# Editing a minibinder against ribosomal protein uL29

The target is large ribosomal subunit protein uL29: MAILRSEEIREMDGEELQKKLDELKAEYARYISKSAAAGIHENPGKMREIRRTIARVLTIMNEK

The starting minibinder is: EEEDDEEEEERKEARRELLKRQLLSILQEIRDELLKYAAKNGGSGSIVSTIDQLLDPAEDDVDDIVDDVVEEEEEEEEEKKKKKKHS

Every structure and outcome here reflects a computed view of the interface, not a laboratory measurement.

## Step 1

If L19P, I26V and L55H were made, would predicted binding suffer?

No, it would hold steady. Binder position 19 shifts from target A55 and L58 to T59, and the shorter V26 keeps target K25 but trades L21 and L58 for I54. H55 loses the leucine's contact with target I32. A new salt bridge from binder R15 to target E63 may compensate. The starting design remains the template, the best design so far, on which each step builds.

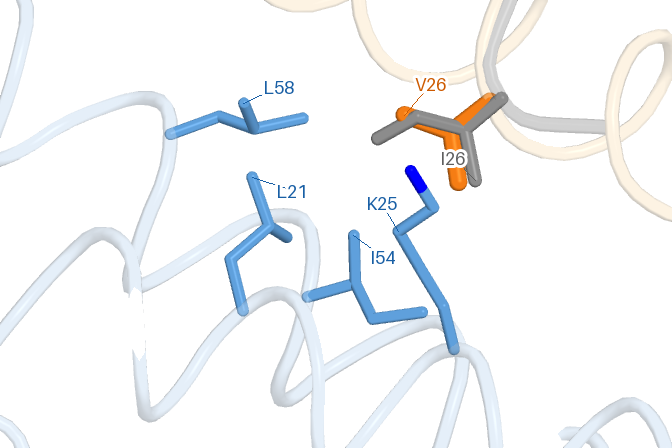
I26V among target L21, K25, I54 and L58, with the old side chain gray, the new one orange and target residues blue. Dashes in these pictures mark polar contacts in a single prediction; the text counts only contacts that most of the models share.

## Step 2

Is modelled binding preserved, improved or reduced following E17P, I30L and E73V?

Preserved, and the template stays. Binder position 17 has no lasting contact either way. L30 keeps target Y28 but leaves K25 and A29. V73 still rests on target T59, giving up both a salt bridge to R10 and a like-charge approach to E63, effects that may cancel.

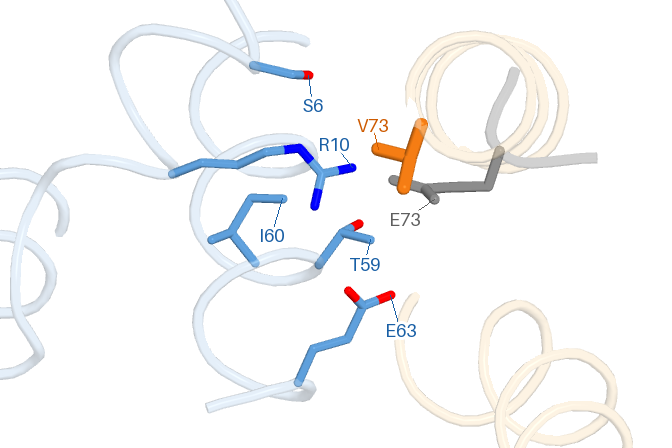
E73V beside target S6, R10, T59, I60 and E63.

## Step 3

If the binder carried Q22F, L23A and I65W, would its predicted binding get stronger?

No, it would weaken greatly, leaving no reliable binding arrangement. In the template, which is kept, Q22 hydrogen-bonds to target N62, L23 meets target I54, and I65 lies against target R48, R51 and R52. A lost hydrogen bond, a cavity or crowding by tryptophan could each contribute.

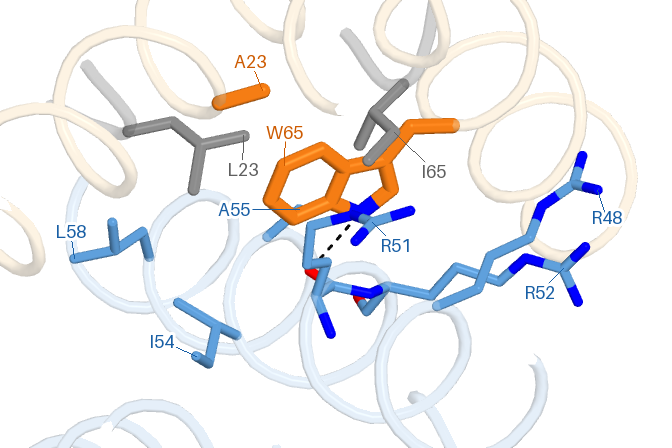
I65W and L23A with target R48, R51, R52, I54, A55 and L58.

## Step 4

Would I26L, E29D and I51V be expected to harm binding?

No, modelled binding holds level, so the template stands. L26 keeps target L21 and K25 while exchanging L58 for I54. D29, though shorter, still pairs with target K25, and V51 stays marginal. These conservative swaps seem to preserve the necessary chemistry.

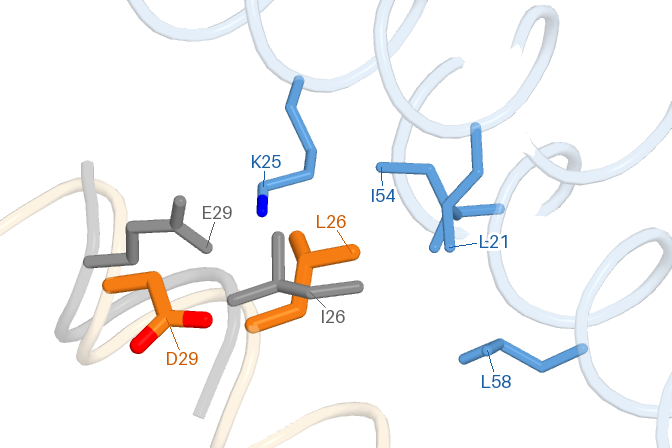
I26L and E29D near target L21, K25, I54 and L58.

## Step 5

Do I30L, V48S and E73V preserve, improve or reduce predicted binding?

They preserve it and are not adopted. As in step 2, L30 retains only target Y28, and V73 only target T59. Binder position 48 makes no stable target contact as valine or serine, which probably explains its tolerance.

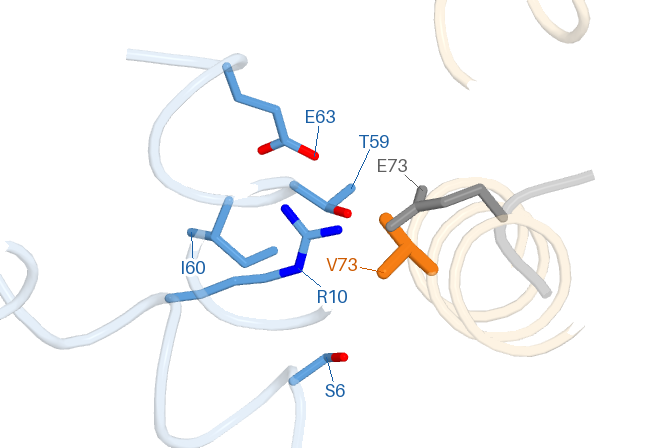
E73V and the surrounding target S6, R10, T59, I60 and E63.

## Step 6

With I26V, I30L and E73V, would computed binding get stronger?

No, it would stay about the same, leaving the template in place. V26 touches only target K25, L30 lies on target K25 and Y28, and V73 stays on target T59. The binder apparently can spare some packing at positions 26 and 30.

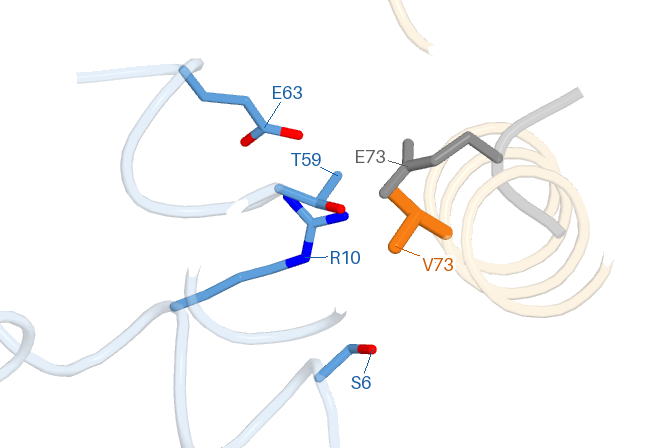
E73V with target S6, R10, T59 and E63.

## Step 7

If L23A, I30V and D64E were made, would predicted binding suffer?

Yes, severely, and the binder can no longer be placed with confidence. In the retained template, L23 meets target I54, I30 covers target K25, Y28 and A29, and D64 only grazes target R48. L23A is shared with step 3, suggesting that leucine's bulk matters, though neither step isolates it.

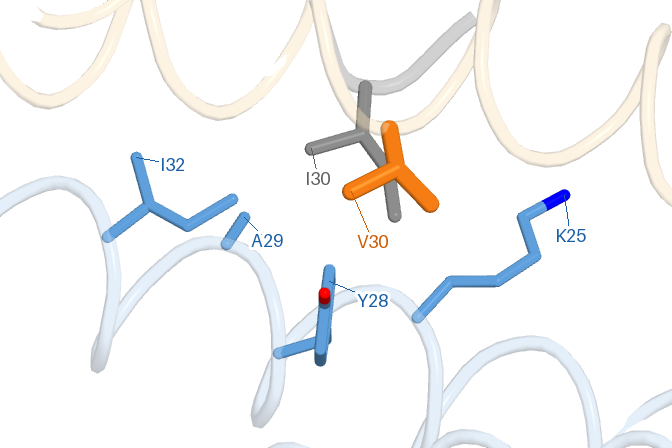
I30V, laid onto the template's pose, with target K25, Y28, A29 and I32.

## Step 8

Is predicted binding preserved, improved or reduced after D64N, D68Y and E72L?

Preserved, with no change of template. N64 remains peripheral. Y68 gives up salt bridges to target R48 and R52 but still leans on R52, while L72 replaces a salt bridge to target R56 with packing. Contact along these long arginine side chains may substitute for charge pairing, as may new links from binder E76 to target S6 and R56.

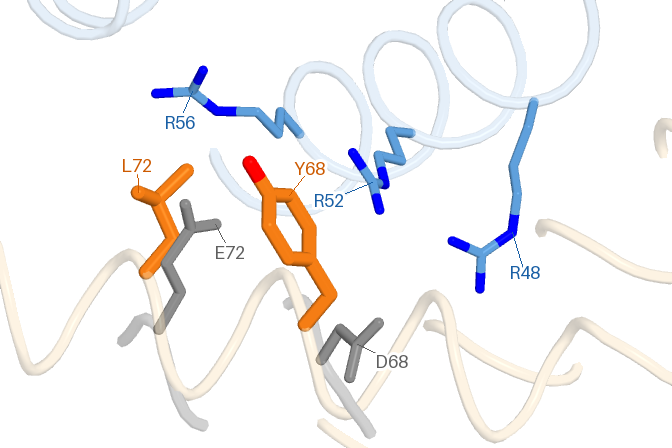
D68Y and E72L beside target R48, R52 and R56.

## Step 9

Would a binder carrying L19K, L34Q and E76N be predicted to bind more strongly?

No, more weakly, so the edits are dropped. K19 moves from target A55 and L58 to T59, and neighboring binder L18 loses target N62. Q34 still meets target I32, while N76 only brushes target S6. Replacing leucines with polar residues beside nonpolar surfaces is a plausible cost.

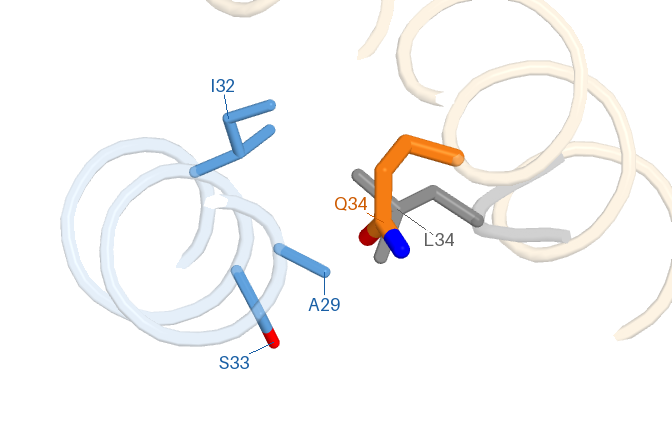
L34Q near target A29, I32 and S33.

## Step 10

Would modelled binding suffer from E1S, T50N and E73V?

No, it would actually improve, and this design becomes the template. N50 keeps threonine's contact with target A36 and adds a hydrogen bond to its backbone. S1 has no lasting contact. V73 stays on target T59, while binder E77 now pairs with target R10 and binder R15 with target E63. Since earlier designs with E73V only held level, the asparagine's amide is the likeliest contributor, though it is not tested alone.

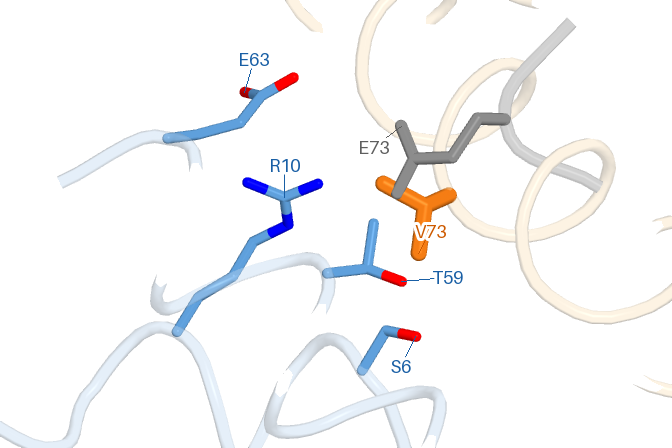
E73V amid target S6, R10, T59 and E63.

## Step 11

Following N50H, D61H and E76D, is computed binding preserved, improved or reduced?

Reduced, so the template stays. H50 keeps the backbone hydrogen bond to target A36, and D76 gains one to target S6. H61, however, loses aspartate's salt bridges to target R48 and R51, which probably outweighs that gain.

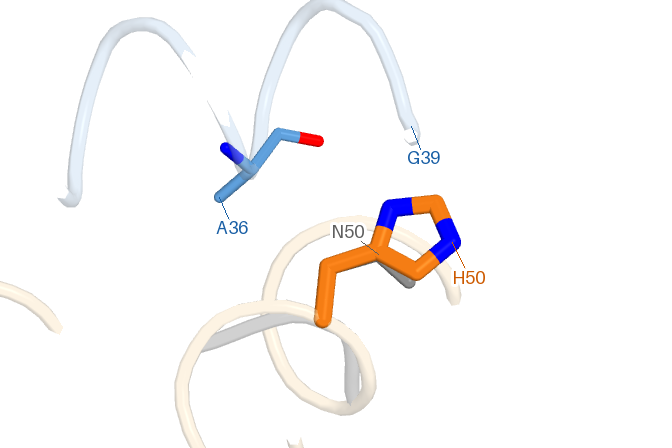
N50H beside target A36 and G39.

## Step 12

If the binder carried I30W, L34Y and E72N, would predicted binding strengthen?

No, it would weaken, and the edits are set aside. W30 spans target K25, Y28 and I32, and Y34 hydrogen-bonds to the backbone of target A29. Yet binder L23, L27 and L54 lose target I54, Y28 and A36 respectively, perhaps displaced by the large rings. N72 also forfeits salt bridges to target R52 and R56.

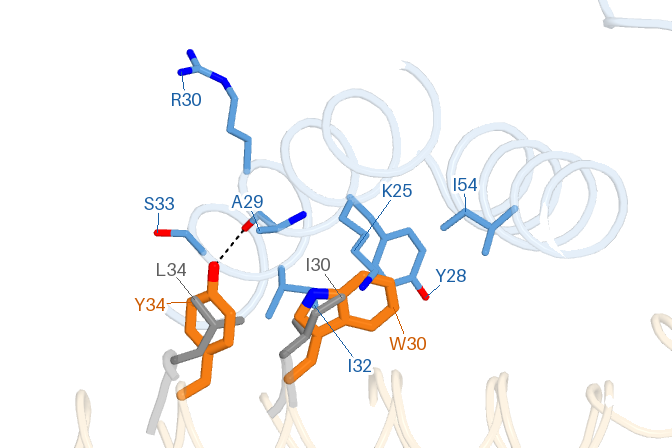
I30W and L34Y with target K25, Y28, A29, R30, I32, S33 and I54.

## Step 13

If E8A, E77R and K80R were made, would predicted binding suffer?

No, it would improve, and all three edits enter the template. Binder E77 pairs with target R10 but sits near E63; R77 instead packs against target E63 and forms a salt bridge with it, replacing that of binder R15. R80 adds packing against target R10, and binder E76 settles onto target S6 and E7. A8 has no stable contact. The closer fit may outweigh having both new arginines near the target's positive R10.

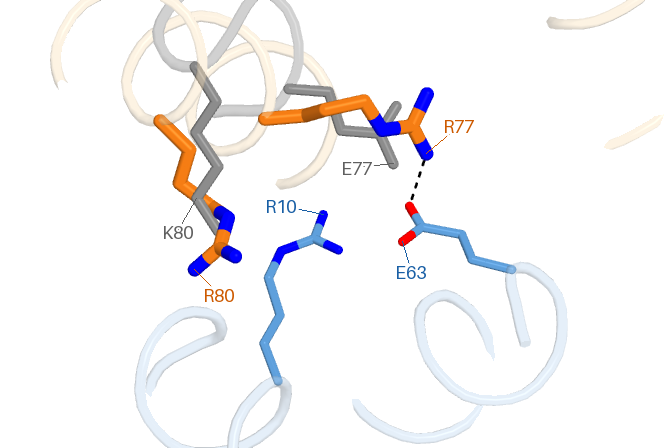
E77R and K80R beside target R10 and E63.

## Step 14

Is modelled binding preserved, improved or reduced by L19D, L23V and E72Y?

Sharply reduced, with no dependable placement of the binder. In the template, which stands, L19 lies on target A55 and L58, a poor setting for a carboxylate, and E72 pairs with target R52 and R56. Shrinking binder L23 again accompanies a collapse, although its light contacts in this template do not explain why.

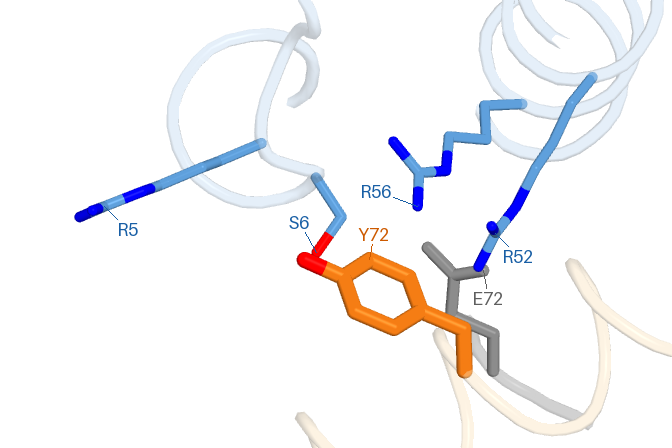
E72Y near target R5, S6, R52 and R56.

## Step 15

Would I51N, L54V and D61E make predicted binding stronger?

No, far weaker, and none is kept. V54 holds target I32 and reaches M47 but loses S35, A36 and H41, while binder N50 loses its hydrogen bond to target A36. E61 pairs with target R51 but no longer R48. N51 stays marginal. Side-chain length therefore seems to matter even when chemical character is conserved.

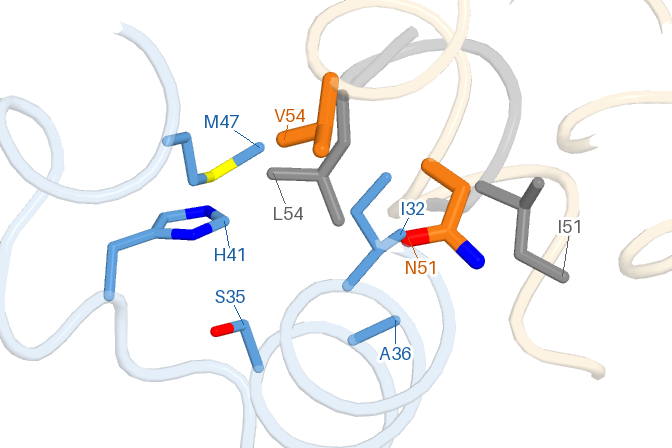
L54V and I51N with target I32, S35, A36, H41 and M47.

## Step 16

Would computed binding suffer with L19M, I51R and D61K?

Yes, greatly, so the template is unchanged. M19 keeps target L58 and trades A55 for T59 and N62, and the binder's new R51 finds no steady partner. K61 puts a positive charge where aspartate pairs with target R48 and R51, and binder A58 and I65 lose packing there. That charge reversal is the most plausible cause.

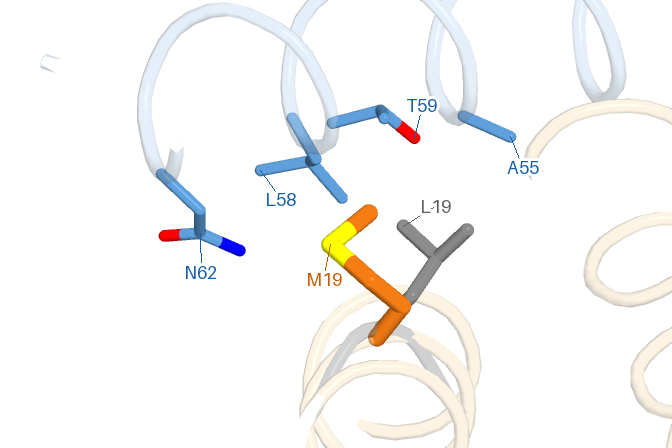
L19M among target A55, L58, T59 and N62.

## Step 17

Do N50E, D61S and E76D leave predicted binding preserved, improved or reduced?

Reduced, and they are discarded. E50 still touches target A36, but a carboxylate cannot donate a hydrogen bond, and the backbone link disappears. S61 offers only a hydrogen bond to target R51 in place of salt bridges. D76 keeps its pairing with target R10 but loses packing and sits near the like-charged E7. Any of these could contribute.

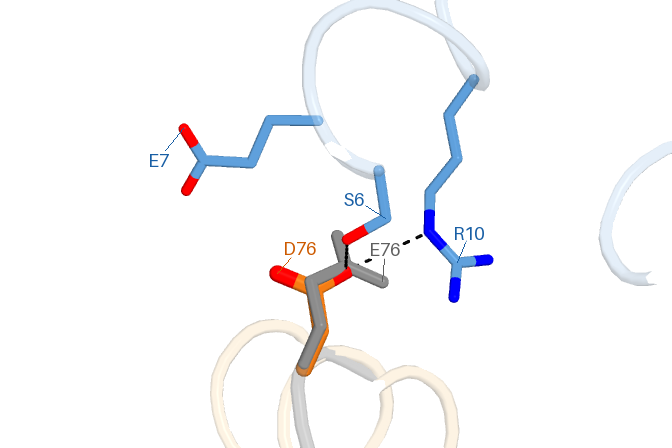
E76D beside target S6, E7 and R10.

## Step 18

If the binder carried L19V, Q22A and R77V, would modelled binding get stronger?

No, it would weaken instead, and the template stays. V19 keeps target L58 but swaps A55 for T59. A22 cannot make glutamine's hydrogen bond to target N62, and V77 loses the salt bridge to target E63. Binder E76 also slips off target S6 and E7. The missing polar links may explain the decline.

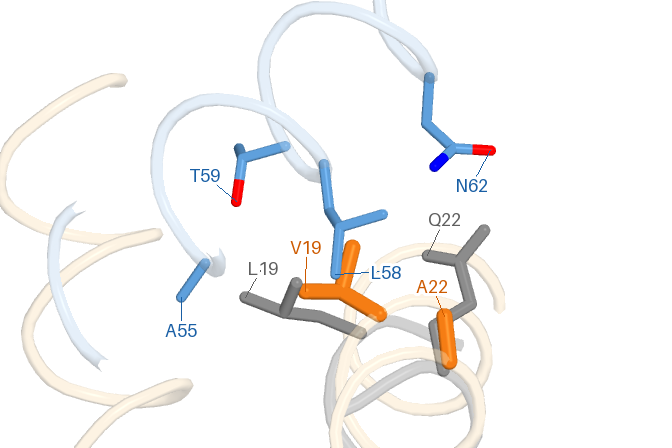
L19V and Q22A with target A55, L58, T59 and N62.

## Step 19

If L34K, A58K and R77V were made, would predicted binding suffer?

Yes, so they are not carried forward. K34 keeps target I32 and hydrogen-bonds to S33, but binder L54 loses target I32. K58 gives up alanine's contact with target R51, possibly through size or repulsion, and V77 again lacks the salt bridge to target E63.

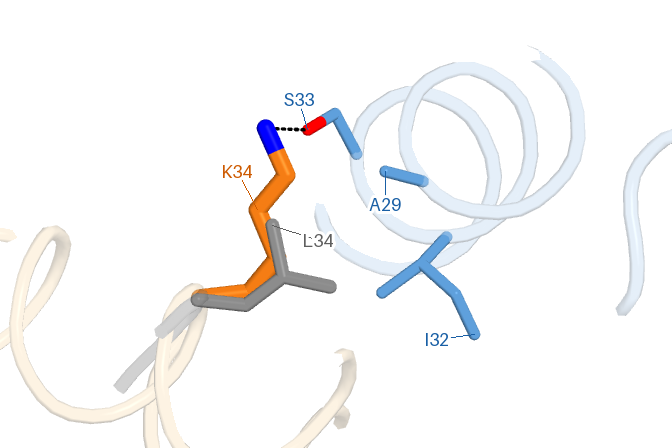
L34K near target A29, I32 and S33.

## What the target wants

The best design overall is the template from step 13. It carries E1S, E8A, T50N, E73V, E77R and K80R, and its predicted binding is far better than at the start, with a confidently modelled interface.

Its sequence is: SEEDDEEAEERKEARRELLKRQLLSILQEIRDELLKYAAKNGGSGSIVSNIDQLLDPAEDDVDDIVDDVVEEVEEEREERKKKKKHS

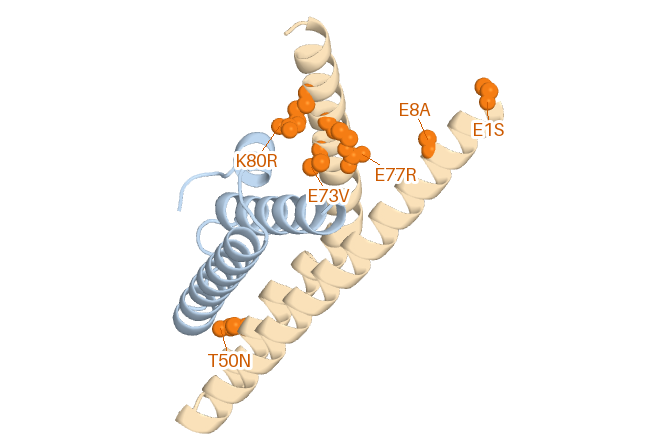
The final complex, with the target pale blue, the binder pale orange and side chains that differ from the start as orange spheres.

Because the edits come in groups, preferences at single positions are inferences. On the binder's first helix, the predictions favor nonpolar packing: L19 against target A55 and L58, L34 against target I32, and a full-sized leucine at 23. Medium aliphatic residues suffice at binder positions 26 and 30. Q22 supplies a hydrogen bond to target N62, and an acid at 29 pairs with target K25.

On the second helix, they favor a hydrogen-bond donor such as N50 for the backbone of target A36, L54 across target I32, S35, A36 and H41, and a small A58 beside target R51. D61 pairs with target R48 and R51, with binder I65 packed alongside. Toward the helix's end, V73 suits target T59, R77 pairs with target E63, and E76 and R80 meet target R10.

The predictions argue against shrinking binder L23 or L54, putting a charge at 19, or placing polar or bulky residues at 34. They also favor leaving binder D61 alone, since every design that replaces it, even with glutamate, is predicted to bind worse.